# Editing a minibinder against a YjcQ family protein

A tryptophan sat in the middle of the binding site on the YjcQ family protein of *Faecalibaculum rodentium*, its broad ring offering a surface for nonpolar side chains. A 66-residue minibinder was modelled against this site. All binding outcomes and structures described here came from computation, and none was measured.

Target sequence: MSKTDLHVIVYKLLRYVYEFNRHGILPDLMNAHDLVPVPERYFNQAVRELSYGGFVRWTFLPCMEITLKGDEFLTENRQMQKARDFLGIEFEARLSGLFIQ

Starting binder: EEELSEEEIREMGERIARELYDQRDAAGLGEISDDELRQPFARFLSVFFPDPSAQDRVFDAIVAAA

Here is the predicted structure of the unmutated complex.
């Protein structure tokens, strides 16, 4: 598993959407791409996986909002669990740092 | 096949425009011009419509429906 693995990119993106949403923020695609700075082709593929899979819905400008199905996928899917383990505490620390005032 | 007809593009644009403006009005953001929407919608459309012609047609339908 590598940083360009589609499962890793999907996990990072969905995890950011989840964390922003629970803080009352709906990220748009430019915000999300800044947070997950992979080549656009890989980023767009991950976005399509999230959208077609029903893991996010589109609202407003369009922005991303996680669905109940997306929350379950993030938490329970085996490949998402492997991606979380691969990214390790460095990624968890980065997430914590985004919302510290 | 799966190619979008002109009617399908117009209907899609009208639905997106209506939903977006309803959300903007509810949030008090009714002063965002269609030109200000061009970049975020272009980015969104590029994810789902790899053909630039289809992207342009859908965006034009969104603007026309506004």
């Amino acid at each position: 598993m590598s940083k360009t693995d589609l499962h890793v990119i999907v996990y990072k993106l969905l995890r950011y959407v989840y964390e922003f949403n629970r803080h009352g923020i709906l990220p748009d695609l430019m915000n999300a791409h800044d947070l997950v700075p992979v080549p656009e082709r890989y980023f767009n593929q991950a976005v399509r996986e999230l959208s077609y899979g029903g893991f996010v819905r589109w609202t407003f400008l369009p922005c991303m909002e996680i669905t109940l199905k997306g929350d379950e996928f993030l938490t329970e899917n085996r490949q998402m669990q492997k991606a979380r383990d691969f990214l390790g505490i460095e990624f968890e620390a980065r997430l914590s740092g985004l919302f510290i005032q | 096949e799966e190619e979008l007809s002109e009617e399908e593009i117009r209907e899609m644009g009208e639905r997106i425009a209506r939903e977006l403006y309803d959300q903007r009005d509810a949030a008090g953001l009714g002063e965002i011009s269609d030109d200000e929407l061009r970049q975020p919608f272009a980015r969104f459309l590029s994810v789902f419509f790899p053909d630039p012609s289809a992207q342009d047609r859908v965006f034009d339908a969104i603007v026309a429906a506004a």

The tryptophan, target W58, lay on a strand, between a helix bearing N44, R48 and Y52 and a loop bearing F60, L61 and P62. Each variant was made by editing the parent, meaning the best binder design up to that point, and was compared with it.

## 1. Position 43

Changing R to V at position 43, in the binder's second helix, gave a poorer predicted binder. The arginine had lain against target L29 and F43 and hydrogen-bonded to N44. The variant could not be placed reliably, perhaps because valine is short, nonpolar and less suited to helices.

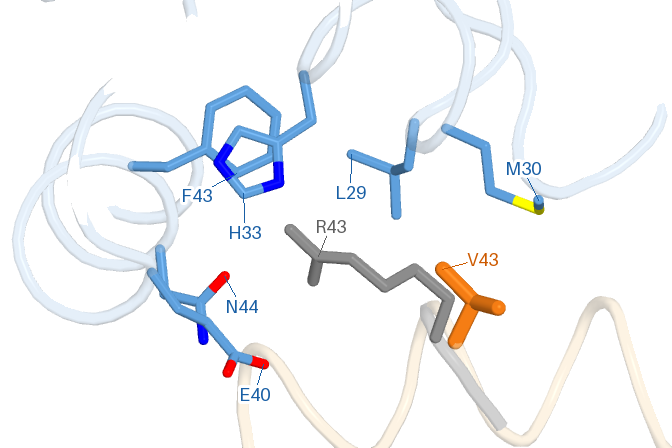
R to V at position 43, with the old side chain gray, the new one orange and target residues, including L29, F43 and N44, blue. Dashes in these pictures mark polar contacts in a single prediction; the text goes by what most predictions agree on, which may be fewer bonds.

## 2. Positions 41 and 44

F to T at position 41 and F to M at position 44 together made a poorer predicted binder. In the second helix, F41 had grazed target P62, while F44 had rested against target L29, W58 and P62. With both rings gone the pose was uncertain, and neither edit could be blamed alone.

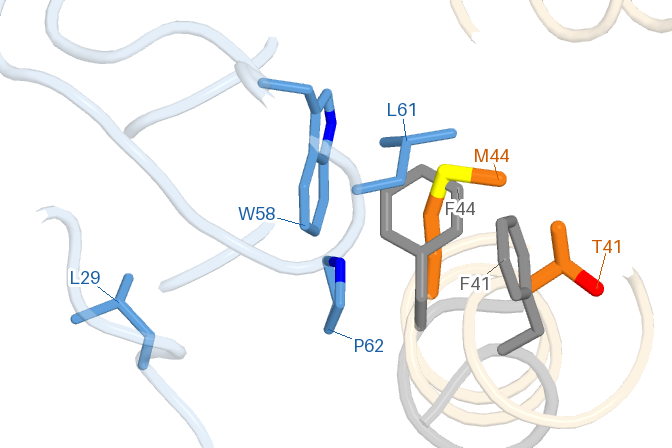
F to T at position 41 and F to M at position 44, near target L29, W58, L61 and P62.

## 3. Position 44

With F to Y at position 44, the design was a poorer predicted binder. Tyrosine adds only a hydroxyl, but burying that group among target L29, W58 and P62 may have been costly. No dependable pose was available to check this.

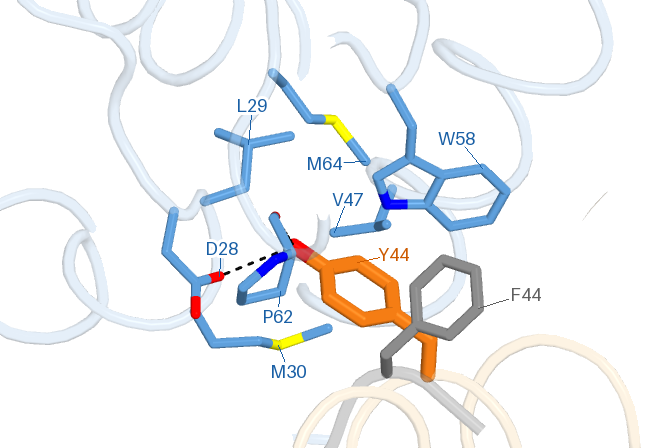
F to Y at position 44, beside target L29, W58 and P62.

## 4. Position 43

R to K at position 43 produced a poorer predicted binder. Lysine kept the charge of the arginine that had bonded to target N44, yet the binder's placement became unclear. Positive charge alone was apparently not enough.

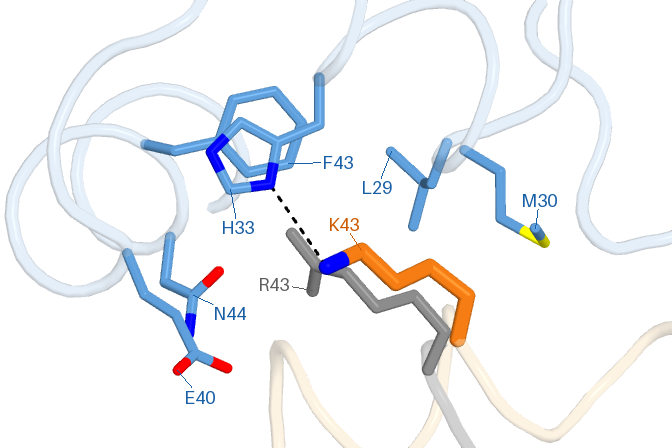
R to K at position 43, with target L29, F43 and N44.

## 5. Position 23

Q to V at position 23, in the first helix, left a comparable predicted binder, and the parent was retained. Glutamine had hydrogen-bonded to target T59 and the backbone of F60, whereas valine simply nestled against both residues. Nonpolar contact may have offset the lost bonds.

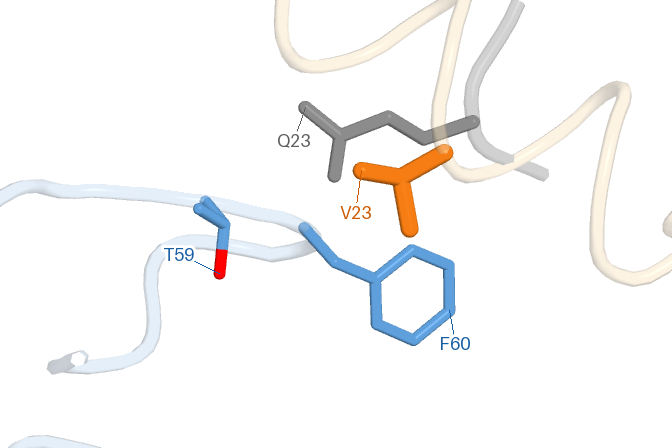
Q to V at position 23, next to target T59 and F60.

## 6. Positions 23 and 44

Pairing Q to R at position 23 with F to H at position 44 yielded a poorer predicted binder, without a trustworthy pose. A polar histidine might fit badly beside target W58 and P62, but arginine could also have disturbed the contacts with T59 and F60.

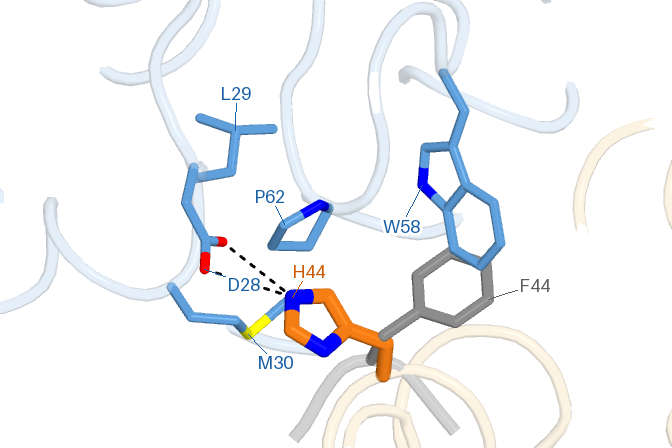
F to H at position 44, among target L29, W58 and P62.

## 7. Position 41

The variant with F to A at position 41 was a poorer predicted binder and had no settled placement. The ring's glancing contact with target P62 hardly explained this. It may have helped support the binder's own fold.

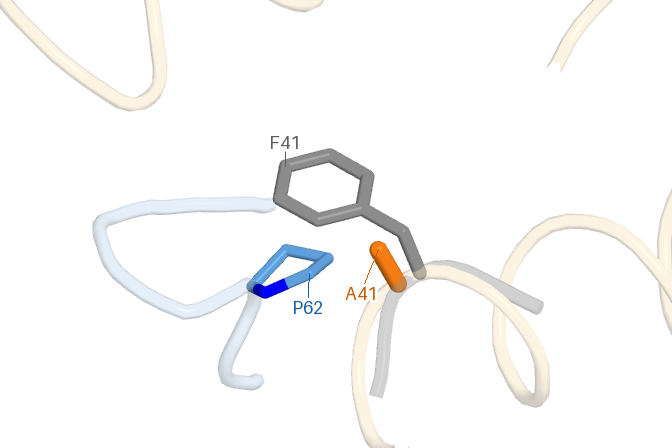
F to A at position 41, near target P62.

## 8. Position 37

L to M at position 37, in the second helix, resulted in a poorer predicted binder of uncertain pose. Leucine had only brushed target L61, so the contacts did not account for the loss.

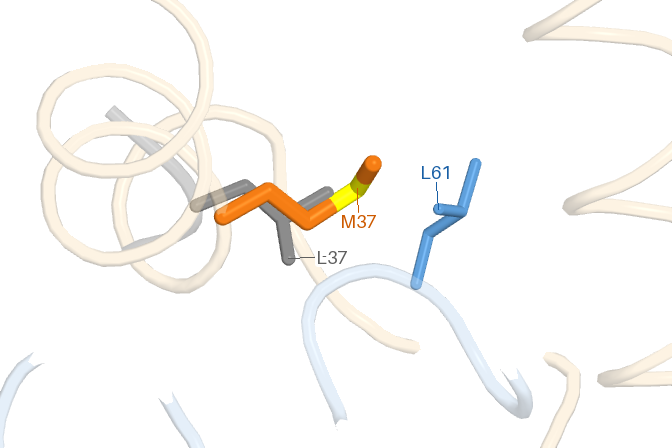
L to M at position 37, near target L61.

## 9. Position 48

After F to M at position 48, also in the second helix, the design was a poorer predicted binder. The ring had met target R48, S51, Y52 and W58. The variant could not be positioned with confidence, suggesting that a flexible chain was a weak substitute for that flat surface.

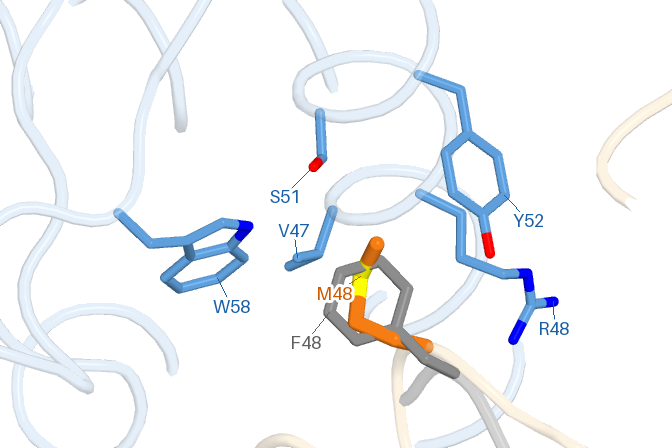
F to M at position 48, with target R48, S51, Y52 and W58.

## 10. Positions 43 and 48

R to N at position 43, combined with F to M at position 48, gave a poorer predicted binder. Both original residues had touched the target helix, and no reliable pose remained. The methionine had already been unfavorable alone, so asparagine's effect was unknown.

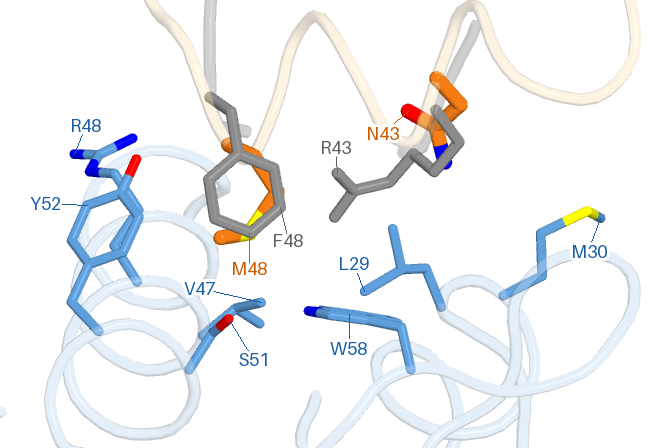
R to N at position 43 and F to M at position 48, with target L29, R48, Y52 and W58.

## 11. Position 12

M to F at position 12, in the first helix, made a far better predicted binder, which became the parent. Methionine had made no lasting target contact, but phenylalanine lay against target S51 and Y52, which binder F48 no longer touched.

Elsewhere, binder L4 now met target Y52, binder I9 met target R48, and binder I16 met target W58. The gain probably reflected this wider involvement of the first helix as well as the new side chain's own contacts.

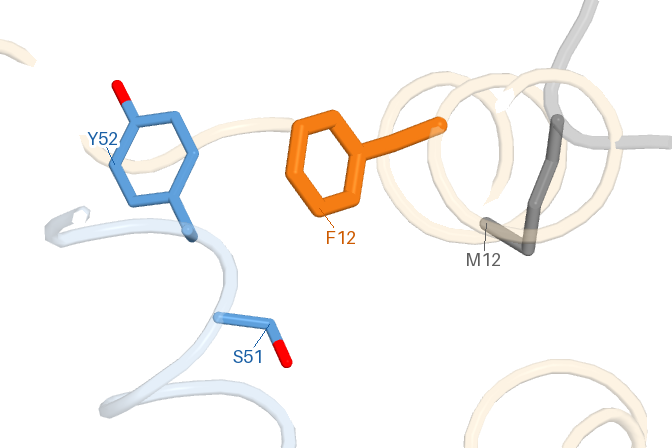
M to F at position 12, beside target S51 and Y52, with the old binder laid onto the new pose.

## 12. Positions 4 and 9

L to P at position 4 and I to Y at position 9 produced a better predicted binder, and both were carried forward. Proline, in the opening loop, preserved the contact with target Y52. Tyrosine, in the first helix, kept isoleucine's contact with target R48 and also reached Y52.

Binder E6 gained a salt bridge to target R48, and binder L20 gained contact with target F60. In exchange, binder E3 approached the like-charged target E49, binder R43 left target F43, and binder V47 lost its backbone hydrogen bond to target R48. Fuller coverage of the target helix may have outweighed these costs, though neither edit was tested alone.

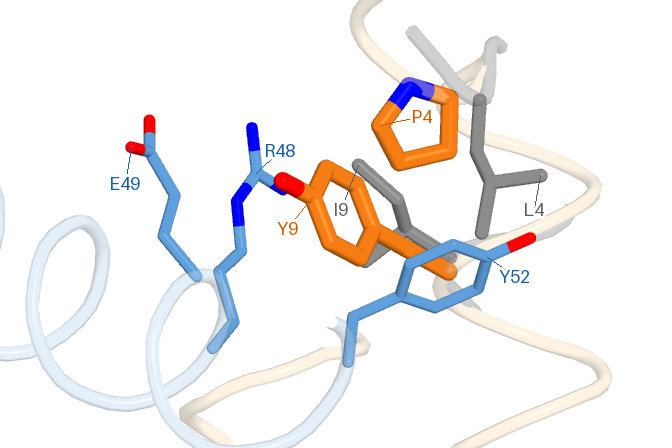
L to P at position 4 and I to Y at position 9, with target R48, E49 and Y52.

## 13. Position 44

On the new parent, F to L at position 44 gave a poorer predicted binder. Leucine still touched target W58 and P62, so the partners were unchanged. The smaller, nonaromatic side chain presumably fitted them less well.

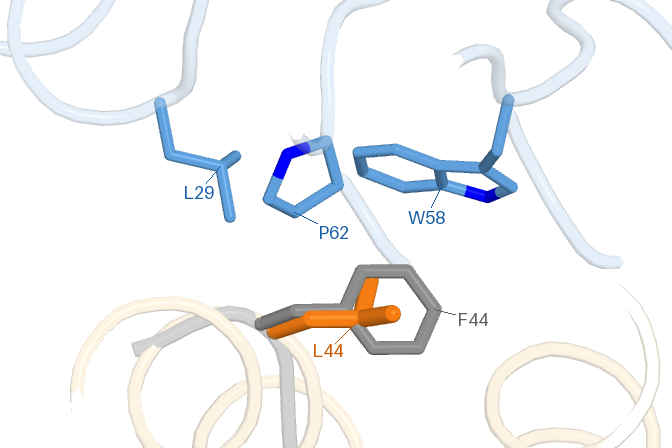
F to L at position 44, near target L29, W58 and P62.

## 14. Position 47

V to E at position 47, in the second helix, made a far poorer predicted binder. Valine had been tucked among target L29, N44, V47 and R48. The variant lacked a credible pose, plausibly because burying a carboxylate cost more than the nearby arginine could repay.

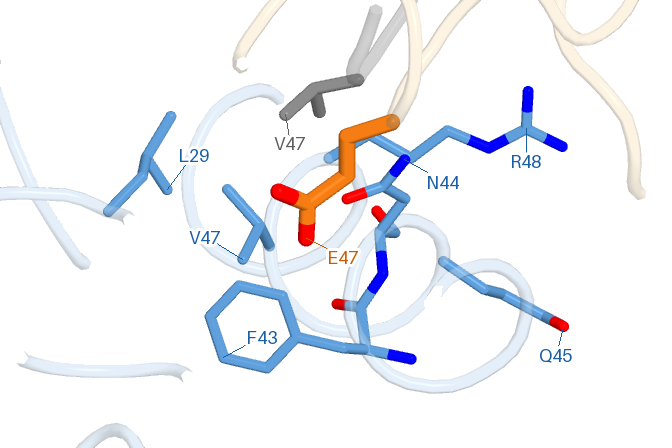
V to E at position 47, laid onto the parent's pose among target L29, N44, V47 and R48.

## 15. Position 23

With Q to F at position 23, the design was a far poorer predicted binder and its placement was unresolved. In this parent, glutamine only skimmed target F60, so lost contact explained little. Since valine had been tolerated earlier, the ring's bulk may have been the problem.

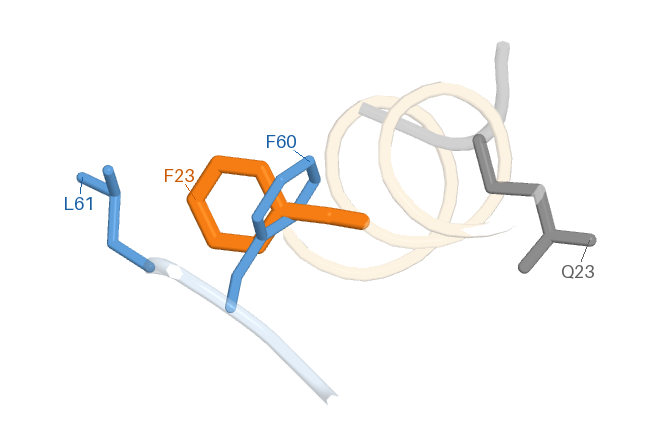
Q to F at position 23, laid onto the parent's pose beside target F60 and L61.

## 16. Positions 8 and 44

E to K at position 8 plus F to Y at position 44 yielded a far poorer predicted binder with no clear pose. Binder E8, in the first helix, had only grazed target Y52, while F44 had lain against target W58 and P62. Tyrosine was suspect after variant 3, but lysine could have contributed.

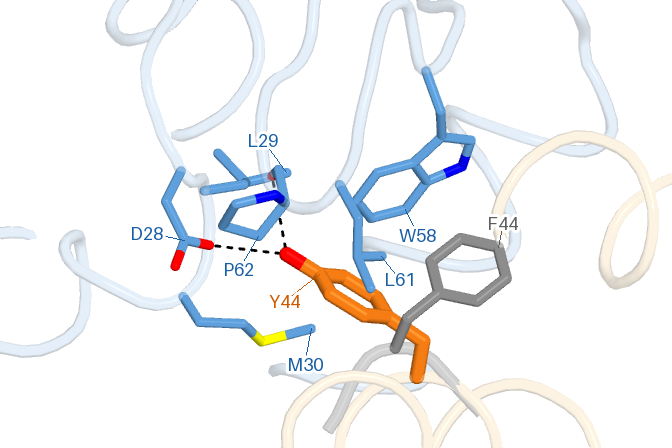
F to Y at position 44, with target L29, W58, L61 and P62.

## 17. Position 43

R to H at position 43 gave neither a better nor a poorer predicted binder, so the parent stayed. Histidine kept the contact with target L29 and added M30, but lacked the hydrogen bond to N44. Binder L20 also lost target F60 and P62, and binder L29 lost target L61. Arginine's hydrogen bond thus seemed dispensable in this parent.

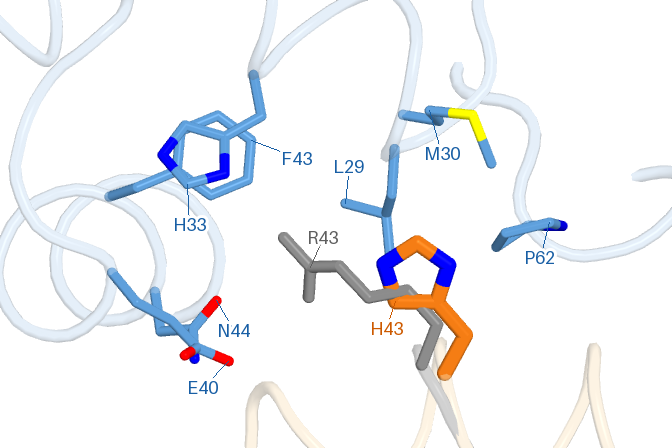
R to H at position 43, near target L29, M30 and N44.

## 18. Positions 43 and 46

R to P at position 43 with S to N at position 46 made a far poorer predicted binder. Both original residues had hydrogen-bonded to target N44, in serine's case through a backbone bond. The variant could not be placed reliably. Proline may have distorted the second helix, although its effect was not isolated.

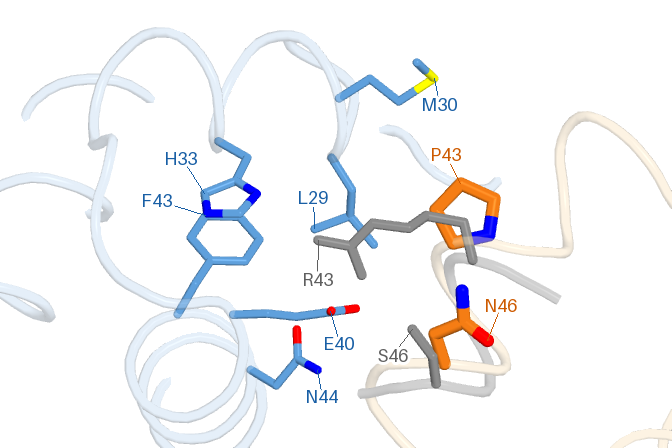
R to P at position 43 and S to N at position 46, with target L29, F43 and N44.

## 19. Positions 12 and 24

F to L at position 12 and R to Y at position 24, both in the first helix, left a similar predicted binder and were not kept. Leucine retained the contacts with target S51 and Y52, and tyrosine met target F60 as arginine had. Binder L20, A27 and L29 all lost touch with F60. Position 12 might not need a ring, though the edits could have offset each other.

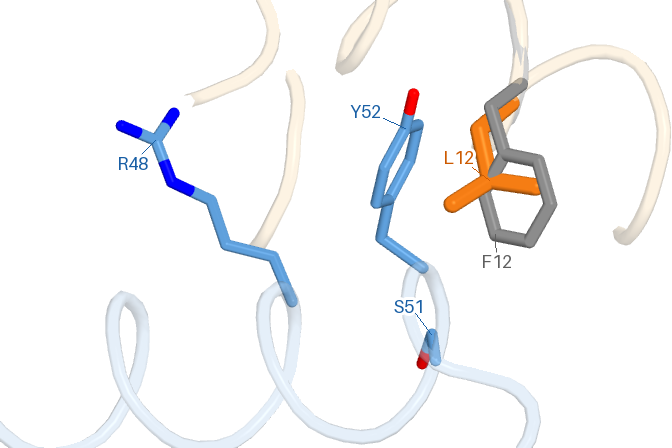
F to L at position 12, beside target R48, S51 and Y52.

## The resulting design and what the predictions favor

Variant 12 was the best design overall and a far better predicted binder than the start. It carried L to P at position 4, I to Y at position 9 and M to F at position 12.

Final binder: EEEPSEEEYREFGERIARELYDQRDAAGLGEISDDELRQPFARFLSVFFPDPSAQDRVFDAIVAAA

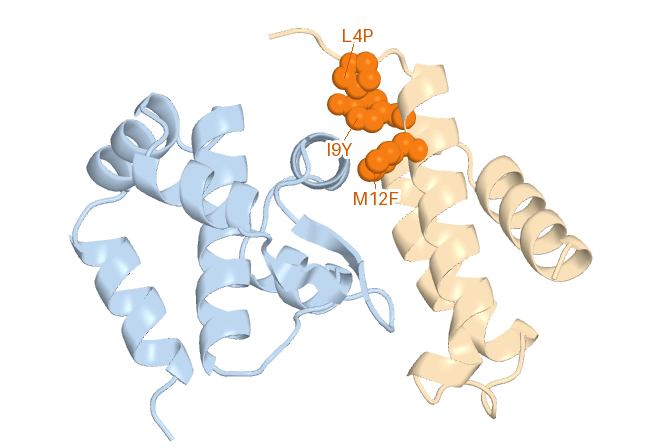
The final complex, with the target pale blue, the binder pale orange and the side chains that differ from the start as orange spheres.

The predictions favor a nonpolar center on the binder's second helix: phenylalanine at position 44 against target W58 and P62, a compact valine at 47 against the target helix, and phenylalanine at 48 against target R48. Position 43, beside target L29, suits arginine or, in the later parent, histidine.

They also favor a first helix that covers target R48, S51 and Y52. That means a sizeable hydrophobic side chain at position 12, with phenylalanine preferred to methionine, supported by the combination of P4 and Y9 and accompanied by an acidic E6. Further along, nonpolar binder I16, L20, A27 and L29 cover the target stretch from W58 to P62.

The predictions argue against replacing the phenylalanines at 41, 44 and 48 or the leucine at 37, even where direct contact looks slight. They also disfavor a negative charge at 47, a bulky ring at 23 and, less certainly, proline within the second helix.